Target, a nuclear transport factor 2 family protein from Hyphobacterium (possibly one domain of it): MKLLFSGLLFCLGCLWADTLAQDSTPSRQIADAWLTAYQAQDFDAARGLLTHESVFIDPTSFGRENFGEPINWTGADAIISGISSWGLAGAEYSFDRVYESPGRVIYDGSVLVTYQNGARYDFPIITIVTVADGHLVEHRDYTDFDGAVRLESN

Starting design, a 91-residue minibinder: MSEEKNYTLYYTASEKIRKKIKDKVEDFAEENGVEIFDIEEEDEDTDSISFAADKINLQELSGSLMGMAMSELADEDDAEDLKINIKEIKQ

Here is the predicted structure of the unmutated complex.
Amino acid sequence: MKLLFSGLLFCLGCLWADTLAQDSTPSRQIADAWLTAYQAQDFDAARGLLTHESVFIDPTSFGRENFGEPINWTGADAIISGISSWGLAGAEYSFDRVYESPGRVIYDGSVLVTYQNGARYDFPIITIVTVADGHLVEHRDYTDFDGAVRLESN
Amino acid sequence: MSEEKNYTLYYTASEKIRKKIKDKVEDFAEENGVEIFDIEEEDEDTDSISFAADKINLQELSGSLMGMAMSELADEDDAEDLKINIKEIKQ
Repeated sequence: MKLLFSGLLFCLGCLWADTLAQDSTPSRQIADAWLTAYQAQDFDAARGLLTHESVFIDPTSFGRENFGEPINWTGADAIISGISSWGLAGAEYSFDRVYESPGRVIYDGSVLVTYQNGARYDFPIITIVTVADGHLVEHRDYTDFDGAVRLESN
Repeated sequence: MSEEKNYTLYYTASEKIRKKIKDKVEDFAEENGVEIFDIEEEDEDTDSISFAADKINLQELSGSLMGMAMSELADEDDAEDLKINIKEIKQ
């Protein structure tokens, strides 16, 4: 007696379970797409996710030096101009935890920043991404600048 | 669309670092059409540059100076003593 369908039943069960476990919300997908573009310094992709009302803010950037106003940029042009002005080659997040709710994702961990000249810094950071209607509403950083570690260049 | 305002950049550092900052600001101004209208030695370790900029140019200049400090200046002697302050010139 041949029972060939037994292997098929287990495969279907595995697929069904994986499908249920892997559903990511539309909000998480947009937030992840934004963070991927930001990490890659992909300004074409980033601009596609921004509106004239989008905000990029870091309240912890205030008062680090007598440098002027903290990071608080509104609109796609200001955000792209501000990020590009840093002269980054890229950024790489490492997540300890990710919390999500409707329209908001909190990325808790660190970010490894690489400058165009190869200088590298690891910042402890919480990044909060708020999204609506397929676009970024706000990117909000709380950066531990005092906890930053400069890494050796390659 | 944004109105231009007048600002003074004050920067306190070693002479070598102050020259690098001045060169950076002058290059930025040339590339972006920013008018520099005053350059002063304020005291022994502090210089200033006065310029007219809209909000986007100001934000981009500030970001460029931060990027320079973190990458190009980080290994200079006395880099930890660098102070930068941008103030609006009020009439």

The site on the target comprised a loop (E65–E69), a helical stretch (A78–W86), strand aromatics including W73, Y115 and Y121, and the loop residues N117 and R150. The starting binder engaged it mainly through helix 2. There, Q59 lay against target W73, E60 hydrogen-bonded to target S81, and M70 and S71 met the target tyrosines. Binder L65 and M66, together with I84 on strand 4, gathered around target F67, while binder D75 formed a salt bridge with target R150. All structures and binding outcomes described here were computed, and none was measured.

Trial 1 introduced L65F in helix 2, which was predicted to be strongly deleterious. The leucine had packed against target F67, whereas the variant could not be placed on the target with confidence. Phenylalanine is also hydrophobic, but its larger, rigid ring may not have fitted the space beside F67. The starting design remained the running best.

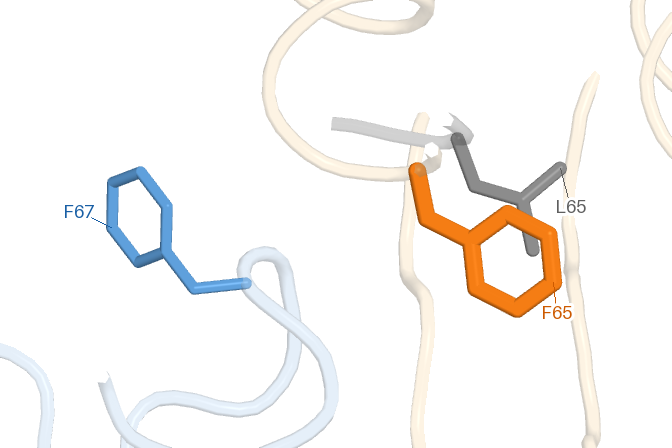
Binder L65F beside target F67, with the old side chain in gray, the new one in orange and target residues in blue. In every panel, a dashed line is a polar contact in that particular model; some don't hold up in repeat predictions, and the text doesn't count them.

Trial 2 combined L82A, in a loop, with I86V, in strand 4, and the pair was predicted to be highly deleterious. Binder L82 had only grazed target E65, and I86 target F67. Their replacements made similarly faint contacts, A82 with target N66 and V86 with target G68 and E69. These small shifts did not explain the loss, although both mutations removed hydrophobic bulk that may have supported the binder's fold.

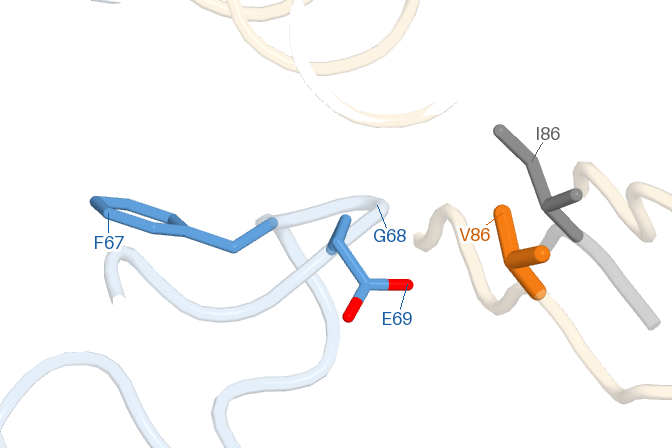
Binder I86V with target F67, G68 and E69.

In trial 3, M70L in helix 2 was predicted to be severely deleterious. The methionine had rested against target Y115 and Y121, with a backbone hydrogen bond to Y121; with leucine, no reliable binding arrangement emerged. A flexible, unbranched side chain with a polarizable sulfur suits aromatic surfaces, and the shorter, branched leucine probably could not reproduce that fit.

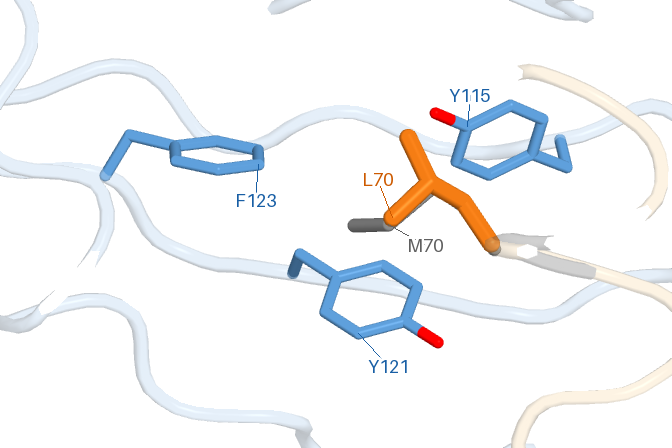
Binder M70L, overlaid on the earlier design's pose, with target Y115, Y121 and F123.

Trial 4 tested M66R in helix 2, a mutation predicted to be beneficial. Both the old and new side chains packed against target F67, so the contacts alone did not account for the gain. Arginine can lay its aliphatic stem or flat guanidinium group against a ring, and its positive charge may have suited a target loop carrying E65 and E69, though no salt bridge was seen. The M66R design became the running best.

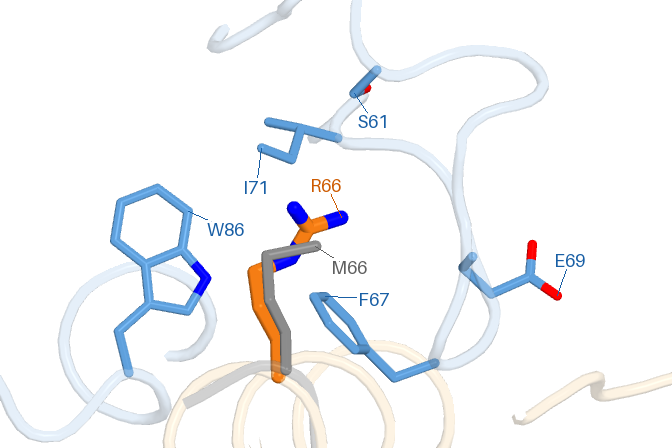
Binder M66R with target F67, E69, I71 and W86.

M70V, in trial 5, was predicted to be strongly deleterious. The binder methionine's contacts with target Y115 and Y121 gave way to a complex too uncertain to interpret. Valine is shorter still than leucine and, being β-branched, is less comfortable in a helix. Together, the two variants suggested that hydrophobicity alone was insufficient at position 70.

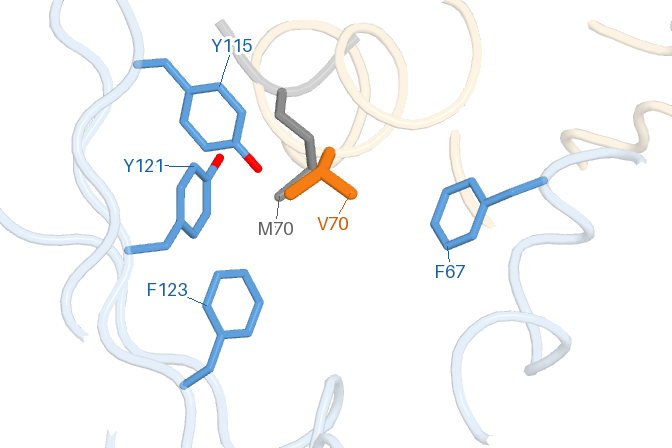
Binder M70V with target F67, Y115, Y121 and F123.

Trial 6 paired S71N in helix 2 with K83M in strand 4, and the predicted effect was markedly deleterious. Binder S71 had sat against target Y115 and made a backbone hydrogen bond with N117, while K83 had brushed target N66. The double mutant had no dependable docked position. Asparagine may have crowded a spot suited to serine, but its effect could not be separated from the loss of the lysine.

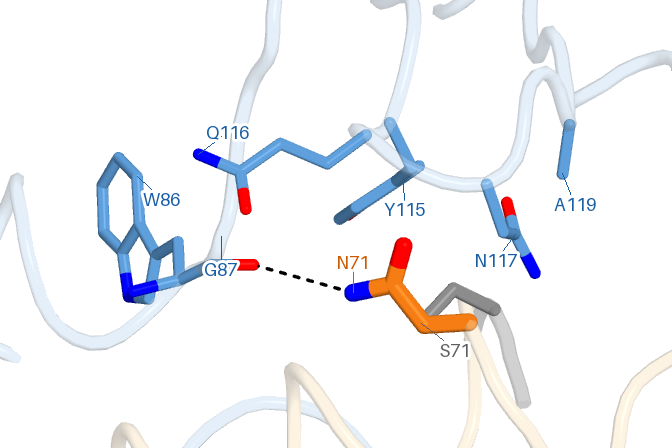
Binder S71N with target W86, Y115, Q116 and N117.

In trial 7, I84T in strand 4 was predicted to be neutral. Like the isoleucine, the threonine packed against target F67, and it added a hydrogen bond to that residue's backbone. Threonine retains the β-branching that strands favor, and the new polar contact plausibly offset its smaller hydrophobic surface. The running best kept I84.

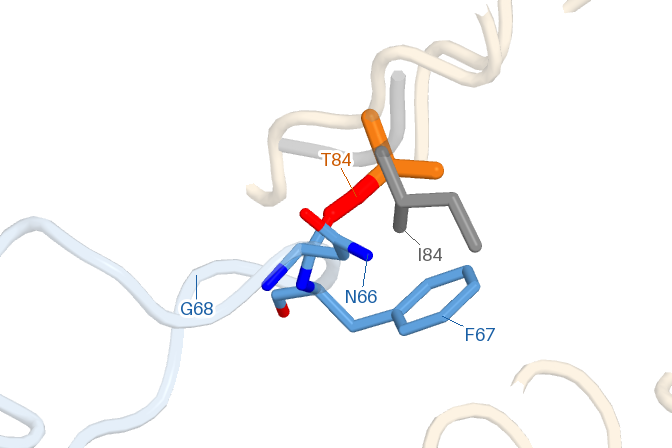
Binder I84T with target N66, F67 and G68.

Trial 8 placed A74D in helix 2, with a strongly deleterious predicted outcome. The alanine had been in light contact with target Y121 and R150, but the aspartate made no persistent contact with the target. An acid near R150 might have been expected to form a salt bridge, yet none appeared. The cost of shedding water from a carboxylate beside the tyrosine may have disfavored the original arrangement.

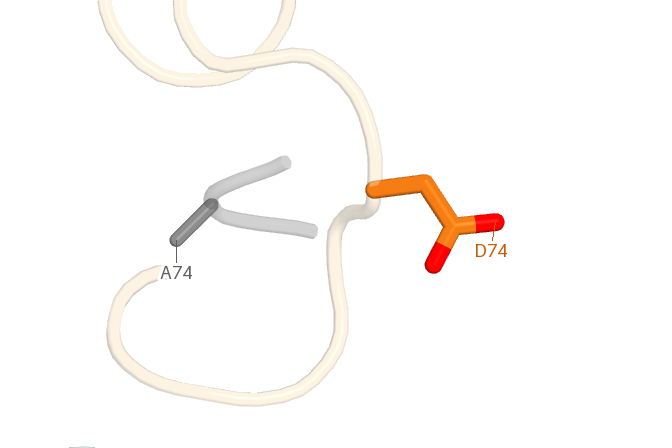
Binder A74D, with the old binder overlaid on the new pose and no target residue near enough to draw.

Trial 9 combined A74E with I84T, and this too was predicted to be highly deleterious. Binder E74 lost the alanine's light contacts with target Y121 and R150 and found no stable partner. Binder T84 traded packing on target F67 for hydrogen bonds to the backbones of E65 and G68. Elsewhere, binder M70 gained contact with target F123, but the salt bridge between binder D75 and target R150 disappeared. Because I84T alone had been neutral, the glutamate was the likelier cause, consistent with position 74 tolerating acids poorly.

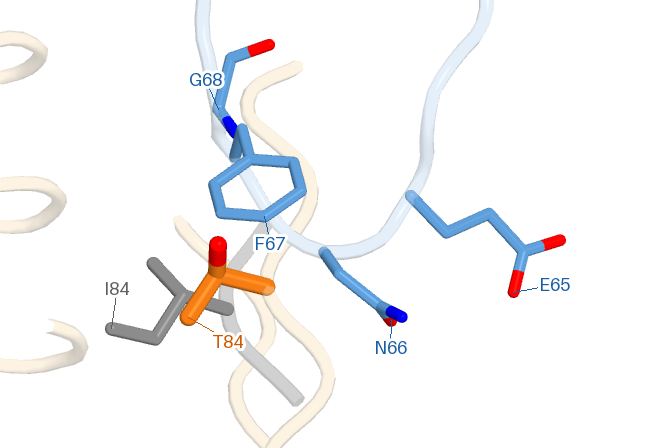
Binder I84T with target E65, N66, F67 and G68.

The loop mutation D75F, in trial 10, was predicted to be severely deleterious. The aspartate's salt bridge with target R150 was replaced by packing of the phenylalanine against A119 and R150, and binder M70 picked up a contact with target F67. The added packing apparently did not compensate for the lost charge pair.

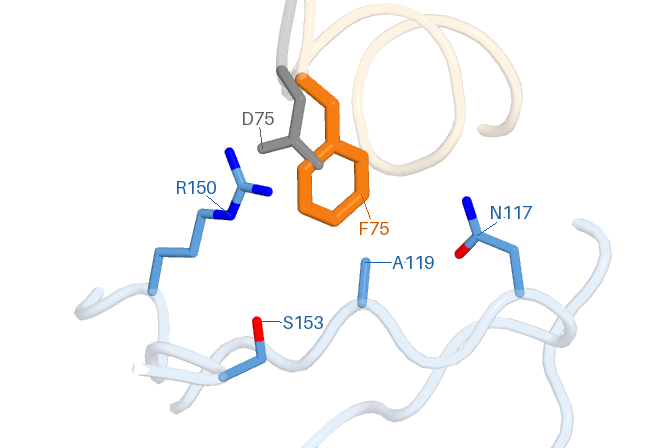
Binder D75F with target N117, A119 and R150.

Trial 11 made S64G in helix 2, which was predicted to be neutral. Serine and glycine each made only marginal contact with target S85, suggesting that the hydroxyl contributed little. Glycine usually destabilizes helices, but no net penalty was evident here. The running best retained S64.

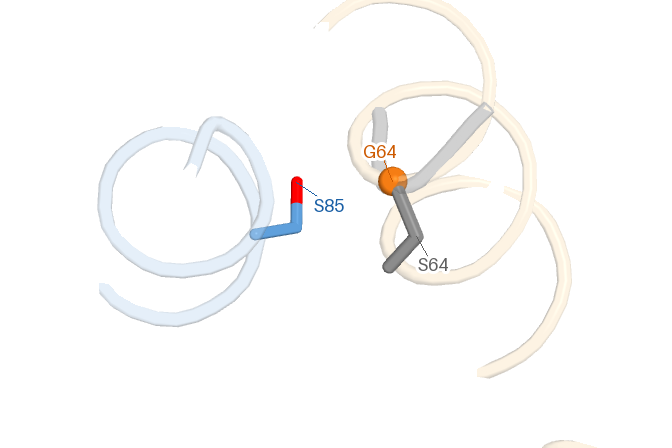
Binder S64G beside target S85.

Trial 12 introduced I56Y and S62P, both in helix 2, and together they were predicted to be strongly deleterious. Binder I56 had just reached target S81, while S62 had packed against target E69 and hydrogen-bonded to its backbone. The variant yielded no trustworthy complex. Proline lacks both the hydroxyl and the amide hydrogen of serine and tends to kink a helix, making it a plausible cause, although the bulky tyrosine could also have contributed.

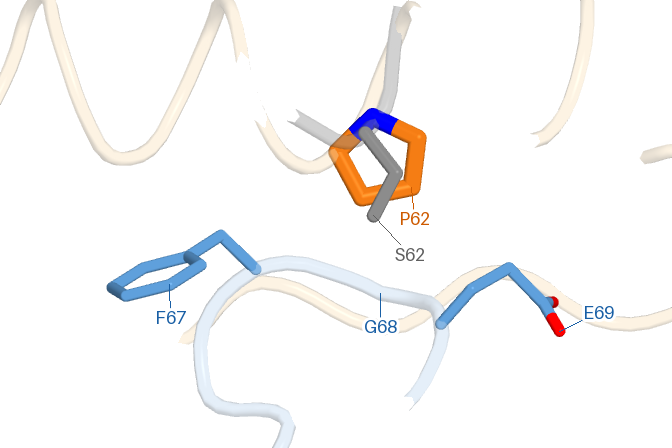
Binder S62P, overlaid on the earlier design's pose, with target F67, G68 and E69.

For trial 13, the helix 2 mutations G67D and A69I gave a markedly deleterious prediction. Binder G67 had skimmed target W86 and Y115, and A69 had made no lasting target contact. With both replaced, the binder's placement became uncertain. Glycine may have let the helix approach the aromatic rings closely, leaving little room for a charged side chain. Isoleucine might instead have disturbed the binder's own packing, and neither mutation was tested alone.

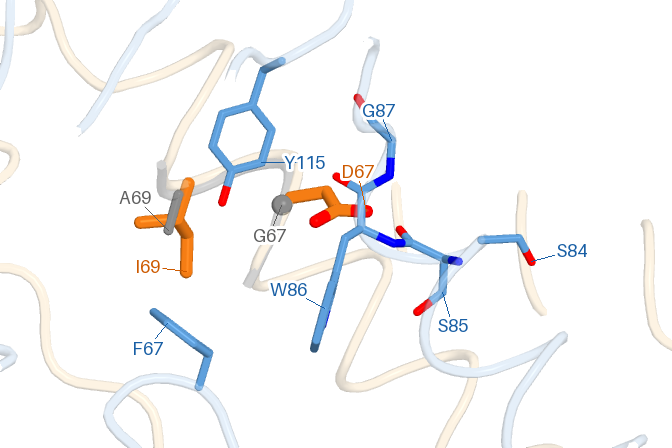
Binder G67D and A69I, overlaid on the earlier design's pose, with target F67, S85, W86 and Y115.

Trial 14 joined D75F to I86Y in strand 4, a combination predicted to be highly deleterious. In the running best, binder D75 paired with target R150, and I86 lightly touched target F67, G68 and E69. No convincing docked structure was obtained for the variant. D75F alone had been costly but had still docked, so the tyrosine may have added a further strain near the target loop.

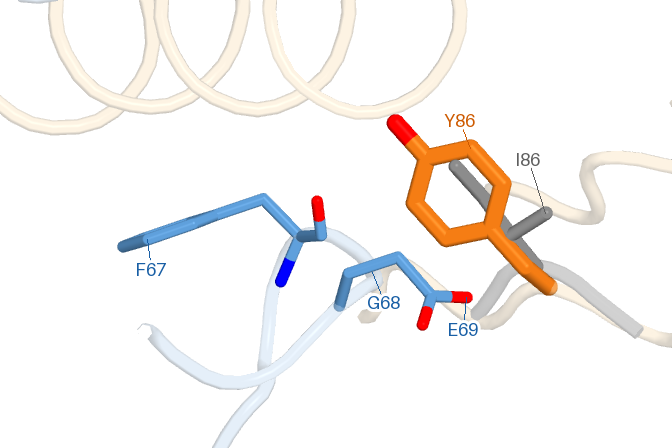
Binder I86Y, overlaid on the earlier design's pose, with target F67, G68 and E69.

In trial 15, R66M and D75Y were together predicted to be severely deleterious. Binder R66 had lain against target F67 and D75 had paired with target R150, but the variant could not be positioned reliably. The first mutation undid the gain of trial 4. Since the starting design had docked with M66, the further loss pointed to position 75, where an aromatic residue again displaced the acid.

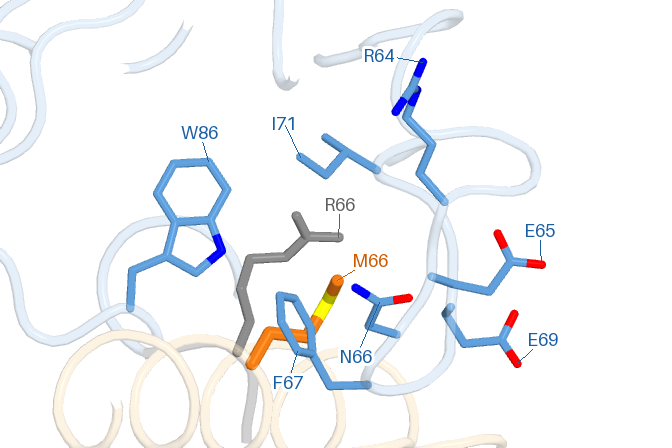
Binder R66M, overlaid on the earlier design's pose, with target E65, F67, E69 and W86.

Trial 16 brought I56L and E60N into helix 2, and the pair was predicted to be beneficial. Whereas binder I56 had only grazed target S81, L56 packed against target A78. Binder N60 preserved the glutamate's packing and hydrogen bond with target S81, and Q59 gained a hydrogen bond to the backbone of target A78. Leucine suits a helix better than isoleucine, and the shorter, neutral asparagine may have let the two helices settle together, but neither could be credited separately. This design, which also carried M66R, became the running best.

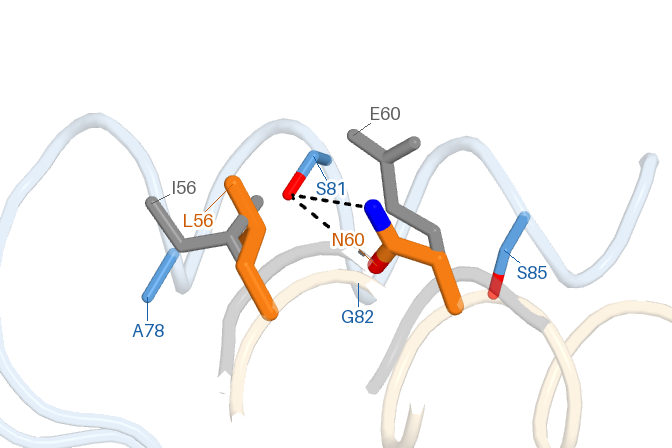
Binder I56L and E60N with target A78, S81, G82 and S85.

Trial 17 tested Q59M with M70F, both in helix 2, and the predicted result was strongly deleterious. Binder M59 kept the packing on target W73 and also packed against A78, but lost the glutamine's hydrogen bond to the A78 backbone. Binder F70 retained the methionine's contacts with target Y115 and Y121 and extended to F123. New contacts also joined binder S62 to the backbone of target F67, binder R66 to target I71, and the backbones of binder I84 and target N66. The broader interface did not explain the decline, which may have reflected the lost glutamine bond or a poorer fit of the rigid ring.

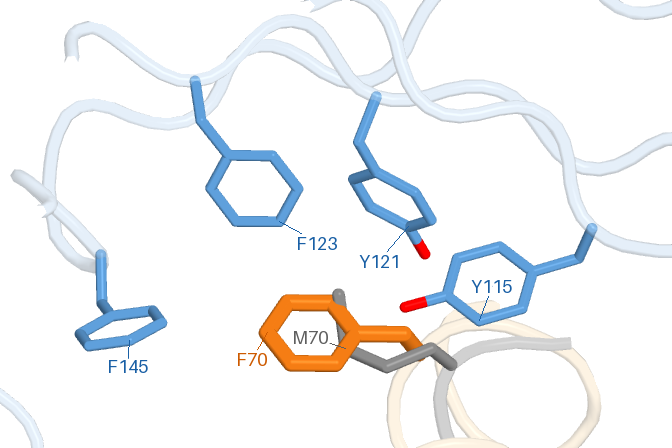
Binder M70F with target Y115, Y121, F123 and F145.

The overall best was the design from trial 16, carrying I56L, E60N and M66R. It was predicted to be far better than the starting design, and its interface was modelled with confidence.

Final design: MSEEKNYTLYYTASEKIRKKIKDKVEDFAEENGVEIFDIEEEDEDTDSISFAADKLNLQNLSGSLRGMAMSELADEDDAEDLKINIKEIKQ

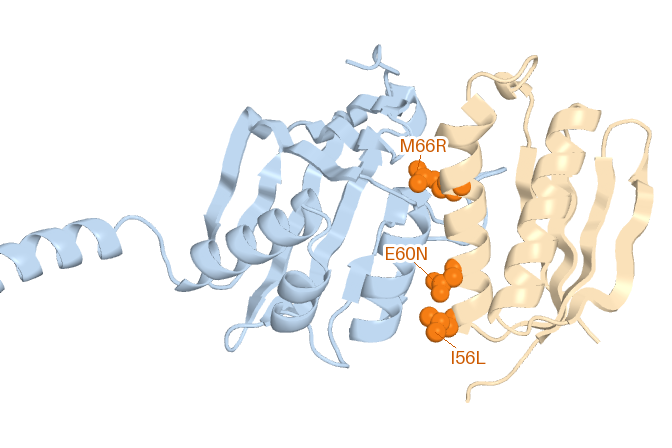
The final complex, with the target in pale blue, the binder in pale orange and the side chains that differ from the start as orange spheres.

For this target, the predictions favored a binder whose helix 2 spanned the site. At one end, they favored leucine at binder position 56 against target A78, together with a short, neutral hydrogen-bonding residue at 60 for target S81. The amide of binder Q59 bonded to the target A78 backbone while its side chain lay on W73. Binder L58 and S62 met target E69, and K83 and N85 on strand 4 engaged target N66. Beside target F67, arginine was preferred to methionine at binder position 66, and leucine to phenylalanine at 65. At the other end, the predictions favored flexible methionine at 70 against target Y115 and Y121, small residues at 71 and 74, and aspartate at 75 to pair with target R150.

The predictions disfavored branched replacements for binder M70, acids at 74 and aromatics at 75. Proline at 62, aspartate at 67, phenylalanine at 70 and changes at 86 also warranted caution, though each appeared only alongside another mutation. Binder positions 64 and 84 tolerated glycine and threonine, respectively, without gain. Additional hydrophobic contact was not favored where it came at the expense of a salt bridge or hydrogen bond.